# Shaping a minibinder against a Pseudomonas acyl-CoA thioesterase

A tyrosine on a strand of our target, an acyl-CoA thioesterase from Pseudomonas, offers a partner a backbone to pair with, a ring to lean on and a hydroxyl that can hydrogen bond. Our 68-residue minibinder starts out beside it. Every structure here is a computational prediction, and every outcome is calculated from the modelled interface rather than measured.

The target sequence: MEITYRGVVYPAQTDAMGHMTVQYYVAAFDQAFWHLIHSLGYNADWRFERKEGWADVRYEIDYRAELKVGDLFKVASTVKKVGNASIVTHHQMFSANDELCAEIQMTSVYFDLEQRTSKAIPNAIKEAAMSRIQLPSDL

The starting binder: GRLIARVTIILNVPEMSDEEIEEAKEEVKEEYREKAGDDDLEIEVELEEAPDPYTGNILYIFDMEVYS

The binder's first strand runs along the target's strand, with binder R6, T8, I10 and N12 making backbone hydrogen bonds to target Y63, I61, Y59 and V57, respectively. From the binder's helix, E31 and K35 form salt bridges with target R58 and D62. A binder loop, P53 to T55, meets target A55, F111, L113 and R116.

Each round mutates the working design, meaning the best binder so far.

## The paired strand

Binder T8 rests against target I61 and Y63, I10 against target Y59, and Y54 against target A55 and L113. What happens with T to W at position 8, I to D at position 10 and Y to V at position 54?

Predicted affinity is lower, and we keep the starting design. The binder adopts a different pose: W8 lies against target K81, V82, M130 and I133, D10 hydrogen bonds to target N84, A85 and S86, and V54 touches target F111. A bulky ring and a new charge probably suit the original pairing poorly, though the mutations cannot be judged separately.

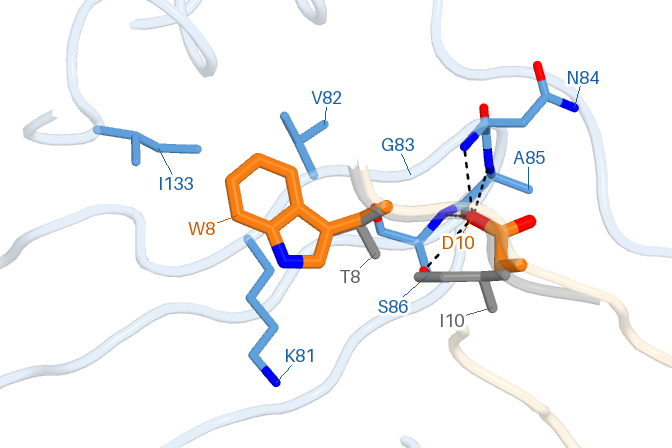
T to W at position 8 and I to D at position 10, with the old binder laid onto the new pose, old side chains in gray, new ones in orange, and target K81 to S86 and I133 in blue. Each close-up shows one of several predicted models, with close polar atoms joined by dashes; the text follows the consensus of the predictions, so the two can differ.

Binder I9 leans on target E60, while N12 hydrogen bonds to the backbone of target D56 and V57. How does the strand take I to Y at position 9 with N to Y at position 12?

The variant has far lower predicted affinity and is dropped. It cannot be placed reliably on the target, so we have no new contacts to read. The large rings may crowd the paired strands.

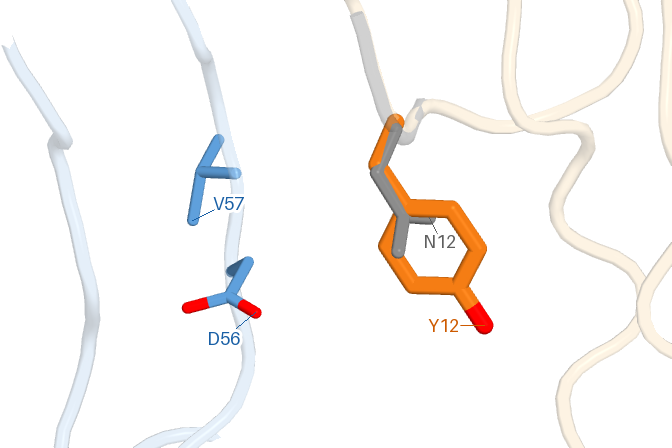
N to Y at position 12 near target D56 and V57, with the variant laid onto the earlier pose.

What if we change only the residue leaning on target E60, with I to M at position 9?

Again predicted affinity is far lower, and I9 stays. No trustworthy pose emerges. Both residues are hydrophobic and similar in size, but isoleucine branches next to the backbone, which favors a strand. Flexible methionine may hold that shape less well.

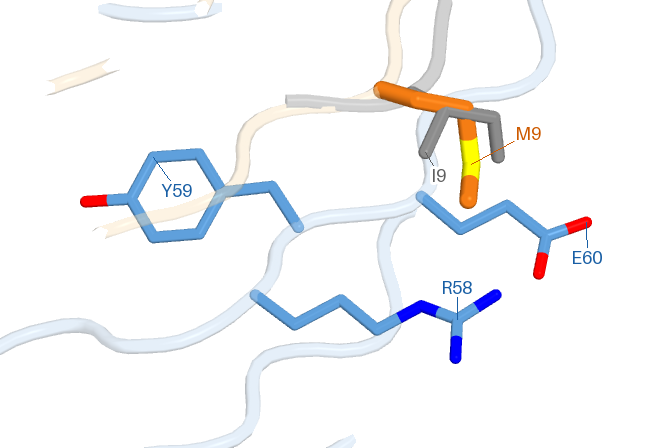
I to M at position 9, beside target R58, Y59 and E60.

## The loops and their surroundings

Binder P51, in the second strand, has no lasting contact with the target, and Y54 sits on target A55 and L113. What follows from P to Y at position 51 and Y to I at position 54?

Predicted affinity is higher, and both mutations enter the working design. I54 settles against target F111, while Y51 only grazes target R116. Elsewhere, binder R6 gains packing with target Y63 and a salt bridge to E66, and binder N12 now packs against target D56. A compact hydrophobic side chain plausibly suits the F111 ring, but replacing the proline may matter too.

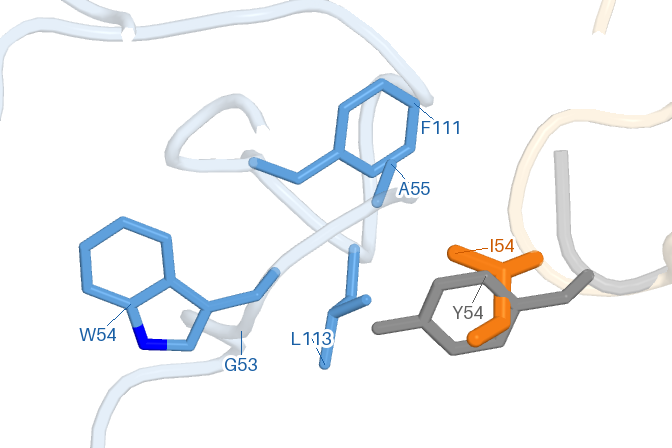
Y to I at position 54, among target W54, A55, F111 and L113.

In another binder loop, M16 makes no steady contact with the target. Does M to L at position 16 matter?

Predicted affinity is essentially unchanged, so M16 remains. Leucine finds no partner either, which is probably why this mild exchange goes unnoticed.

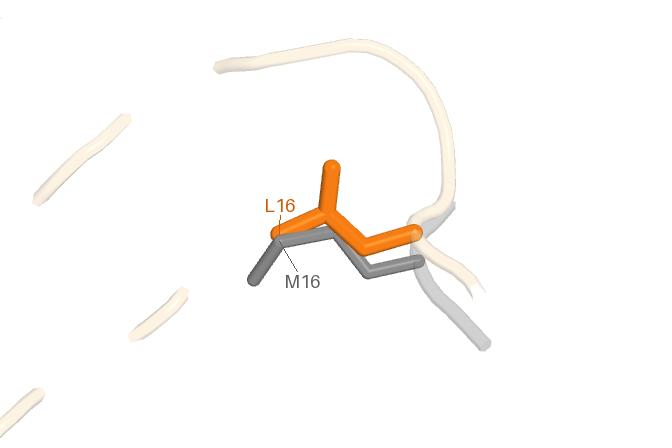
M to L at position 16, with no target residue near enough to draw.

Binder K25, on the helix, has no regular target partner, and I54 rests on target F111. What should we expect from K to I at position 25 with I to F at position 54?

The pair gives far lower predicted affinity and is set aside. I25 stays clear of the target, and F54 merely brushes target F111 and R116. The rigid ring may fit where isoleucine sat less well, although losing a charge from the helix could also disturb the binder.

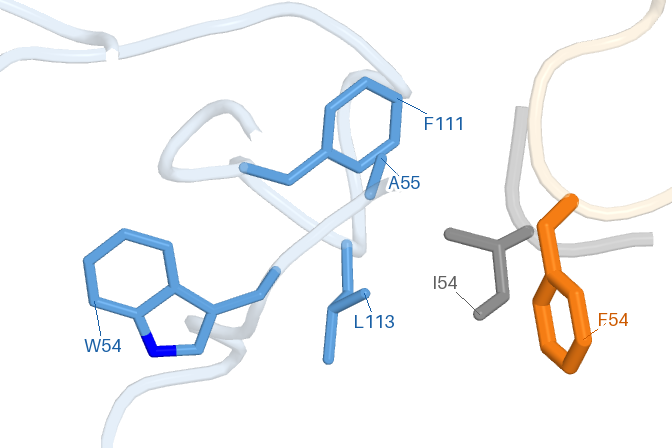
I to F at position 54, with target W54, A55, F111 and L113.

## Around target D56 and R58

Binder L11 lies against target R58. How does L to F at position 11 fare?

Predicted affinity comes out lower, and leucine is retained. F11 still lies against R58, so the contacts do not explain the difference. Perhaps leucine adapts more easily to the arginine's hydrocarbon stem.

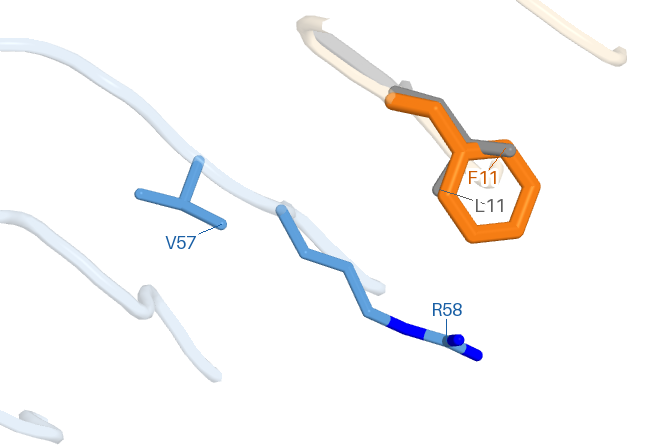
L to F at position 11, next to target V57 and R58.

Binder L59, in the third strand, holds no steady contact with the target. What does L to D at position 59 do?

It yields higher predicted affinity, and D59 is carried forward. The aspartate sits near target D56, as binder D52 now does, and like charges ordinarily repel. Binder K35 also loses its salt bridge to target D62. Meanwhile, binder N12 trades its hydrogen bond with the backbone of D56 for one with the side chain. That rearrangement may help, but the contacts offer no clear explanation.

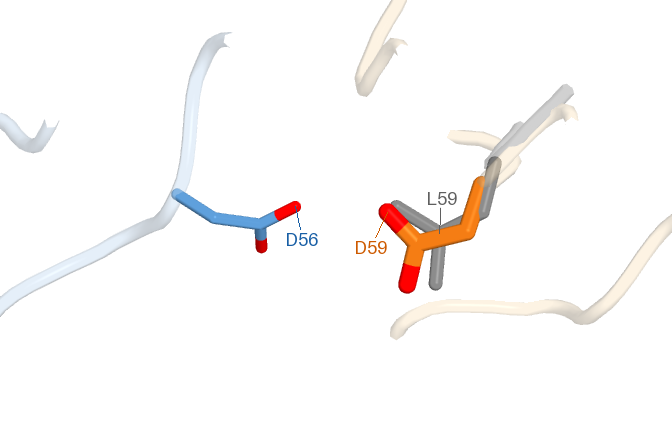
L to D at position 59, near target D56.

Binder T8 touches target I61 and Y63, N12 bonds with target D56 and V57, and D59 sits near target D56. Where do we land with T to S at position 8, N to D at position 12 and D to I at position 59?

We land at far lower predicted affinity and keep none of them. S8 preserves threonine's contacts, but D12 retains only the backbone bond to target V57. I59 has no stable partner, and binder I54 leaves target F111. Position 12 is a reasonable suspect, since asparagine can donate a hydrogen bond to D56 whereas aspartate would repel it, but this round does not isolate it.

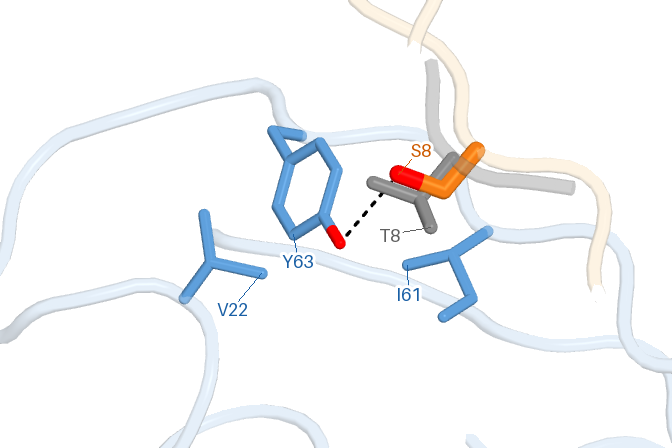
T to S at position 8, with target V22, I61 and Y63.

## Along target E60 to Y63

Binder V7 only skims target E60, I61, D62 and Y63. What comes of V to L at position 7?

Predicted affinity is far lower, so valine stays. L7 still skims I61, D62 and Y63, and so small a change in contacts hardly accounts for the outcome. As at position 9, branching next to the backbone may support the strand, or leucine may fit the binder's own interior poorly.

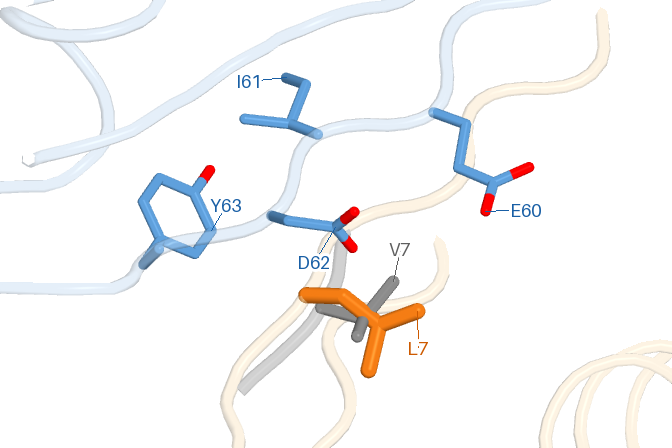
V to L at position 7, alongside target E60 to Y63.

In the working design, binder K35 now reaches from the helix to form a salt bridge with target E60. What is the effect of K to L at position 35?

The result is far lower predicted affinity, and K35 is kept. The binder has no dependable pose. Leucine cannot pair with a carboxylate, which suggests that a positive charge facing this acidic stretch helps position the binder.

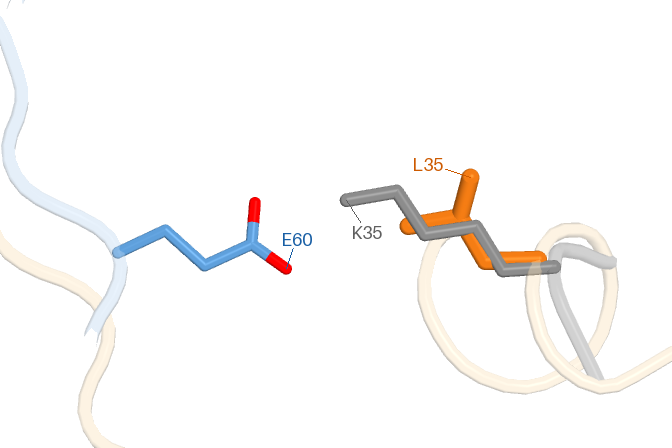
K to L at position 35 near target E60, with the variant laid onto the earlier pose.

Binder R6 pairs with and rests on target Y63, I9 meets target E60, and binder D63 has no steady partner. What about R to P at position 6, I to K at position 9 and D to L at position 63?

With these, predicted affinity is far lower, and the working design stands. No convincing placement is found. Proline lacks the backbone hydrogen used in strand pairing, and lysine gives up the branching at position 9, whatever attraction it might have for E60. Any of the mutations could contribute.

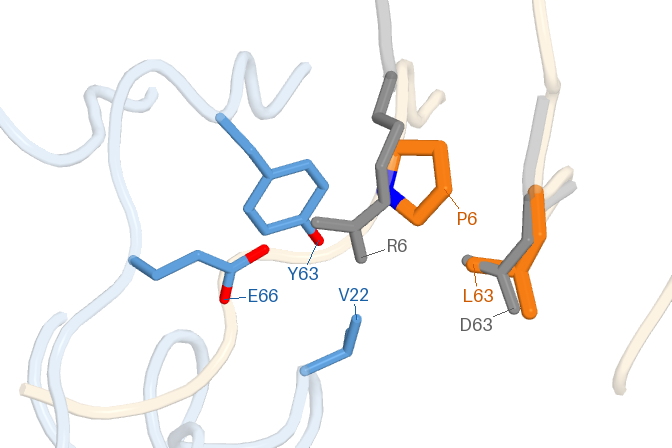
R to P at position 6 and D to L at position 63, laid onto the earlier pose near target V22, Y63 and E66.

Binder I9 still meets target E60, while V13 in the first strand and V28 in the helix lack lasting target contacts. How do I to V at position 9, V to L at position 13 and V to L at position 28 play out?

Together they bring higher predicted affinity, and all join the working design. V9 lightly touches target R58, Y59 and E60, L28 just reaches target R58, and L13 has no steady partner. Valine keeps the branching that tyrosine, methionine and lysine lack at position 9, and the leucines may fill out the binder's own packing. These faint contacts do not tell us which mutation deserves credit.

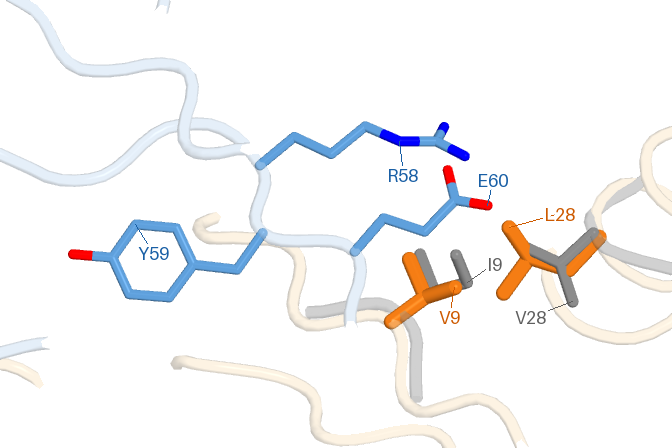
I to V at position 9 and V to L at position 28, by target R58, Y59 and E60.

## The flanks of the site

Binder I54 rests on target F111, binder D63 grazes target V22, and G1 has no steady contact. What do we get from G to S at position 1, I to Y at position 54 and D to N at position 63?

We get lower predicted affinity and leave these mutations behind. Y54 hydrogen bonds to the backbone of target W54 and lies against target W54, A55 and L113 instead of F111. Neither S1 nor N63 engages the target, and binder N12 loses its hydrogen bond to target D56. The tyrosine's new contacts may not repay what is lost.

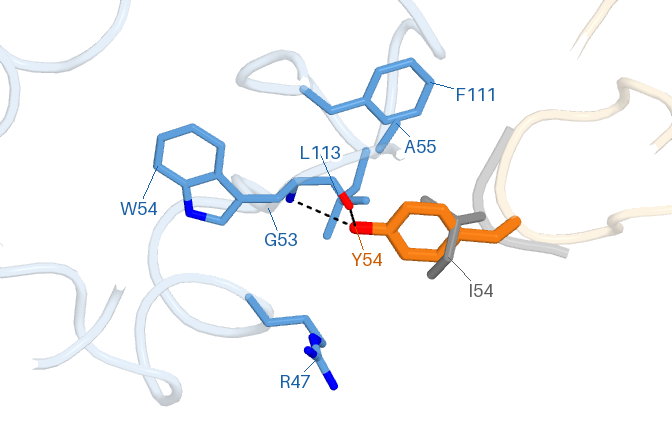
I to Y at position 54, surrounded by target R47, W54, A55, F111 and L113.

Binder R6 lies on target Y63 and bridges to E66, while N12 hydrogen bonds to target D56 and V57. How does the design respond to R to E at position 6 and N to H at position 12?

Its predicted affinity is far lower, so neither is adopted. Both positions keep their backbone pairing, but E6 loses the packing and the salt bridge, and H12 touches D56 without hydrogen bonding to it. Binder P53 and I54 also let go of target R116 and F111. Backbone pairing alone appears insufficient, and an acid is probably a poor neighbor for E66.

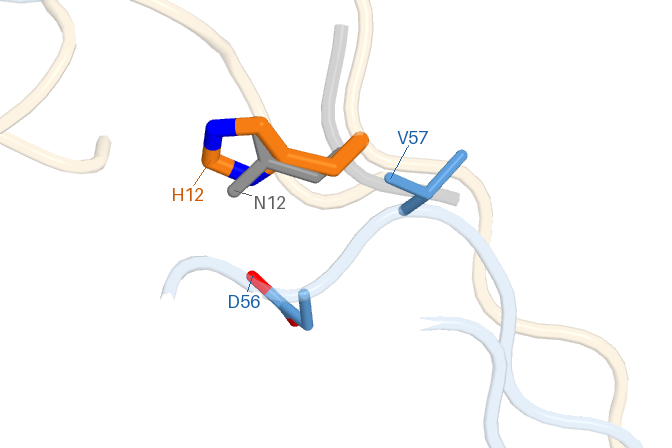
N to H at position 12, beside target D56 and V57.

With binder I54 on target F111 and binder D59 near target D56, what results from I to Y at position 54 plus D to N at position 59?

Predicted affinity is lower, and the working design is unchanged. Y54 again bonds to the backbone of target W54 and rests on W54, A55 and L113. N59 has no stable contact. The like charges no longer crowd target D56, yet binder N12 loses both its hydrogen bond and its packing there. Both returns to tyrosine lose F111 packing at position 54 along with that hydrogen bond, hinting at a shared cause, though neither tests tyrosine alone.

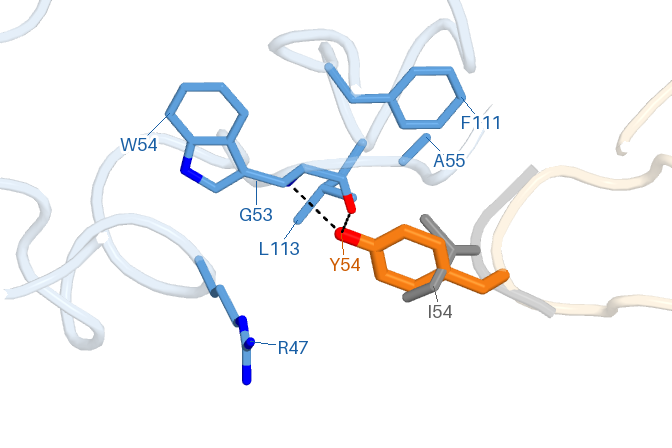
I to Y at position 54, shown with target R47, W54, A55, F111 and L113.

## The whole interface

The best design comes from round 13, and its predicted affinity is far higher than that of the start. It carries I to V at position 9, V to L at positions 13 and 28, P to Y at position 51, Y to I at position 54 and L to D at position 59.

Its sequence: GRLIARVTVILNLPEMSDEEIEEAKEELKEEYREKAGDDDLEIEVELEEAYDPITGNIDYIFDMEVYS

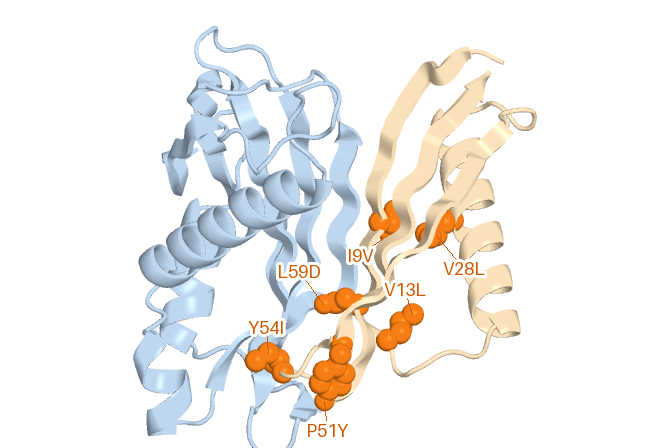
The final complex, with the target in pale blue, the binder in pale orange and the side chains that differ from the start as orange spheres.

The predictions favor a binder strand that pairs with target V57 through Y63 using positions 6, 8, 10 and 12. Along it, they favor arginine at 6 for target Y63 and E66, a small hydroxyl side chain at 8, isoleucine at 10 against target Y59, leucine at 11 against target R58, and asparagine at 12 to hydrogen bond with target D56. Positions 7 and 9 do best with small hydrophobic residues that branch next to the backbone.

Around that strand, the favored design sets binder E31 and K35 opposite target R58 and E60, rests binder I54 and T55 on target F111, and offers the backbone of P53 to target R116. Aspartate is preferred to leucine at binder position 59 despite the nearby like charge.

The predictions argue against leucine at 7, methionine at 9, phenylalanine at 11 and trading the charge at 35 for leucine. Less firmly, because the mutations come in groups, they discourage proline or an acid at 6, bulk at 8, a charge at 10, replacing the asparagine at 12, and an aromatic ring at 54.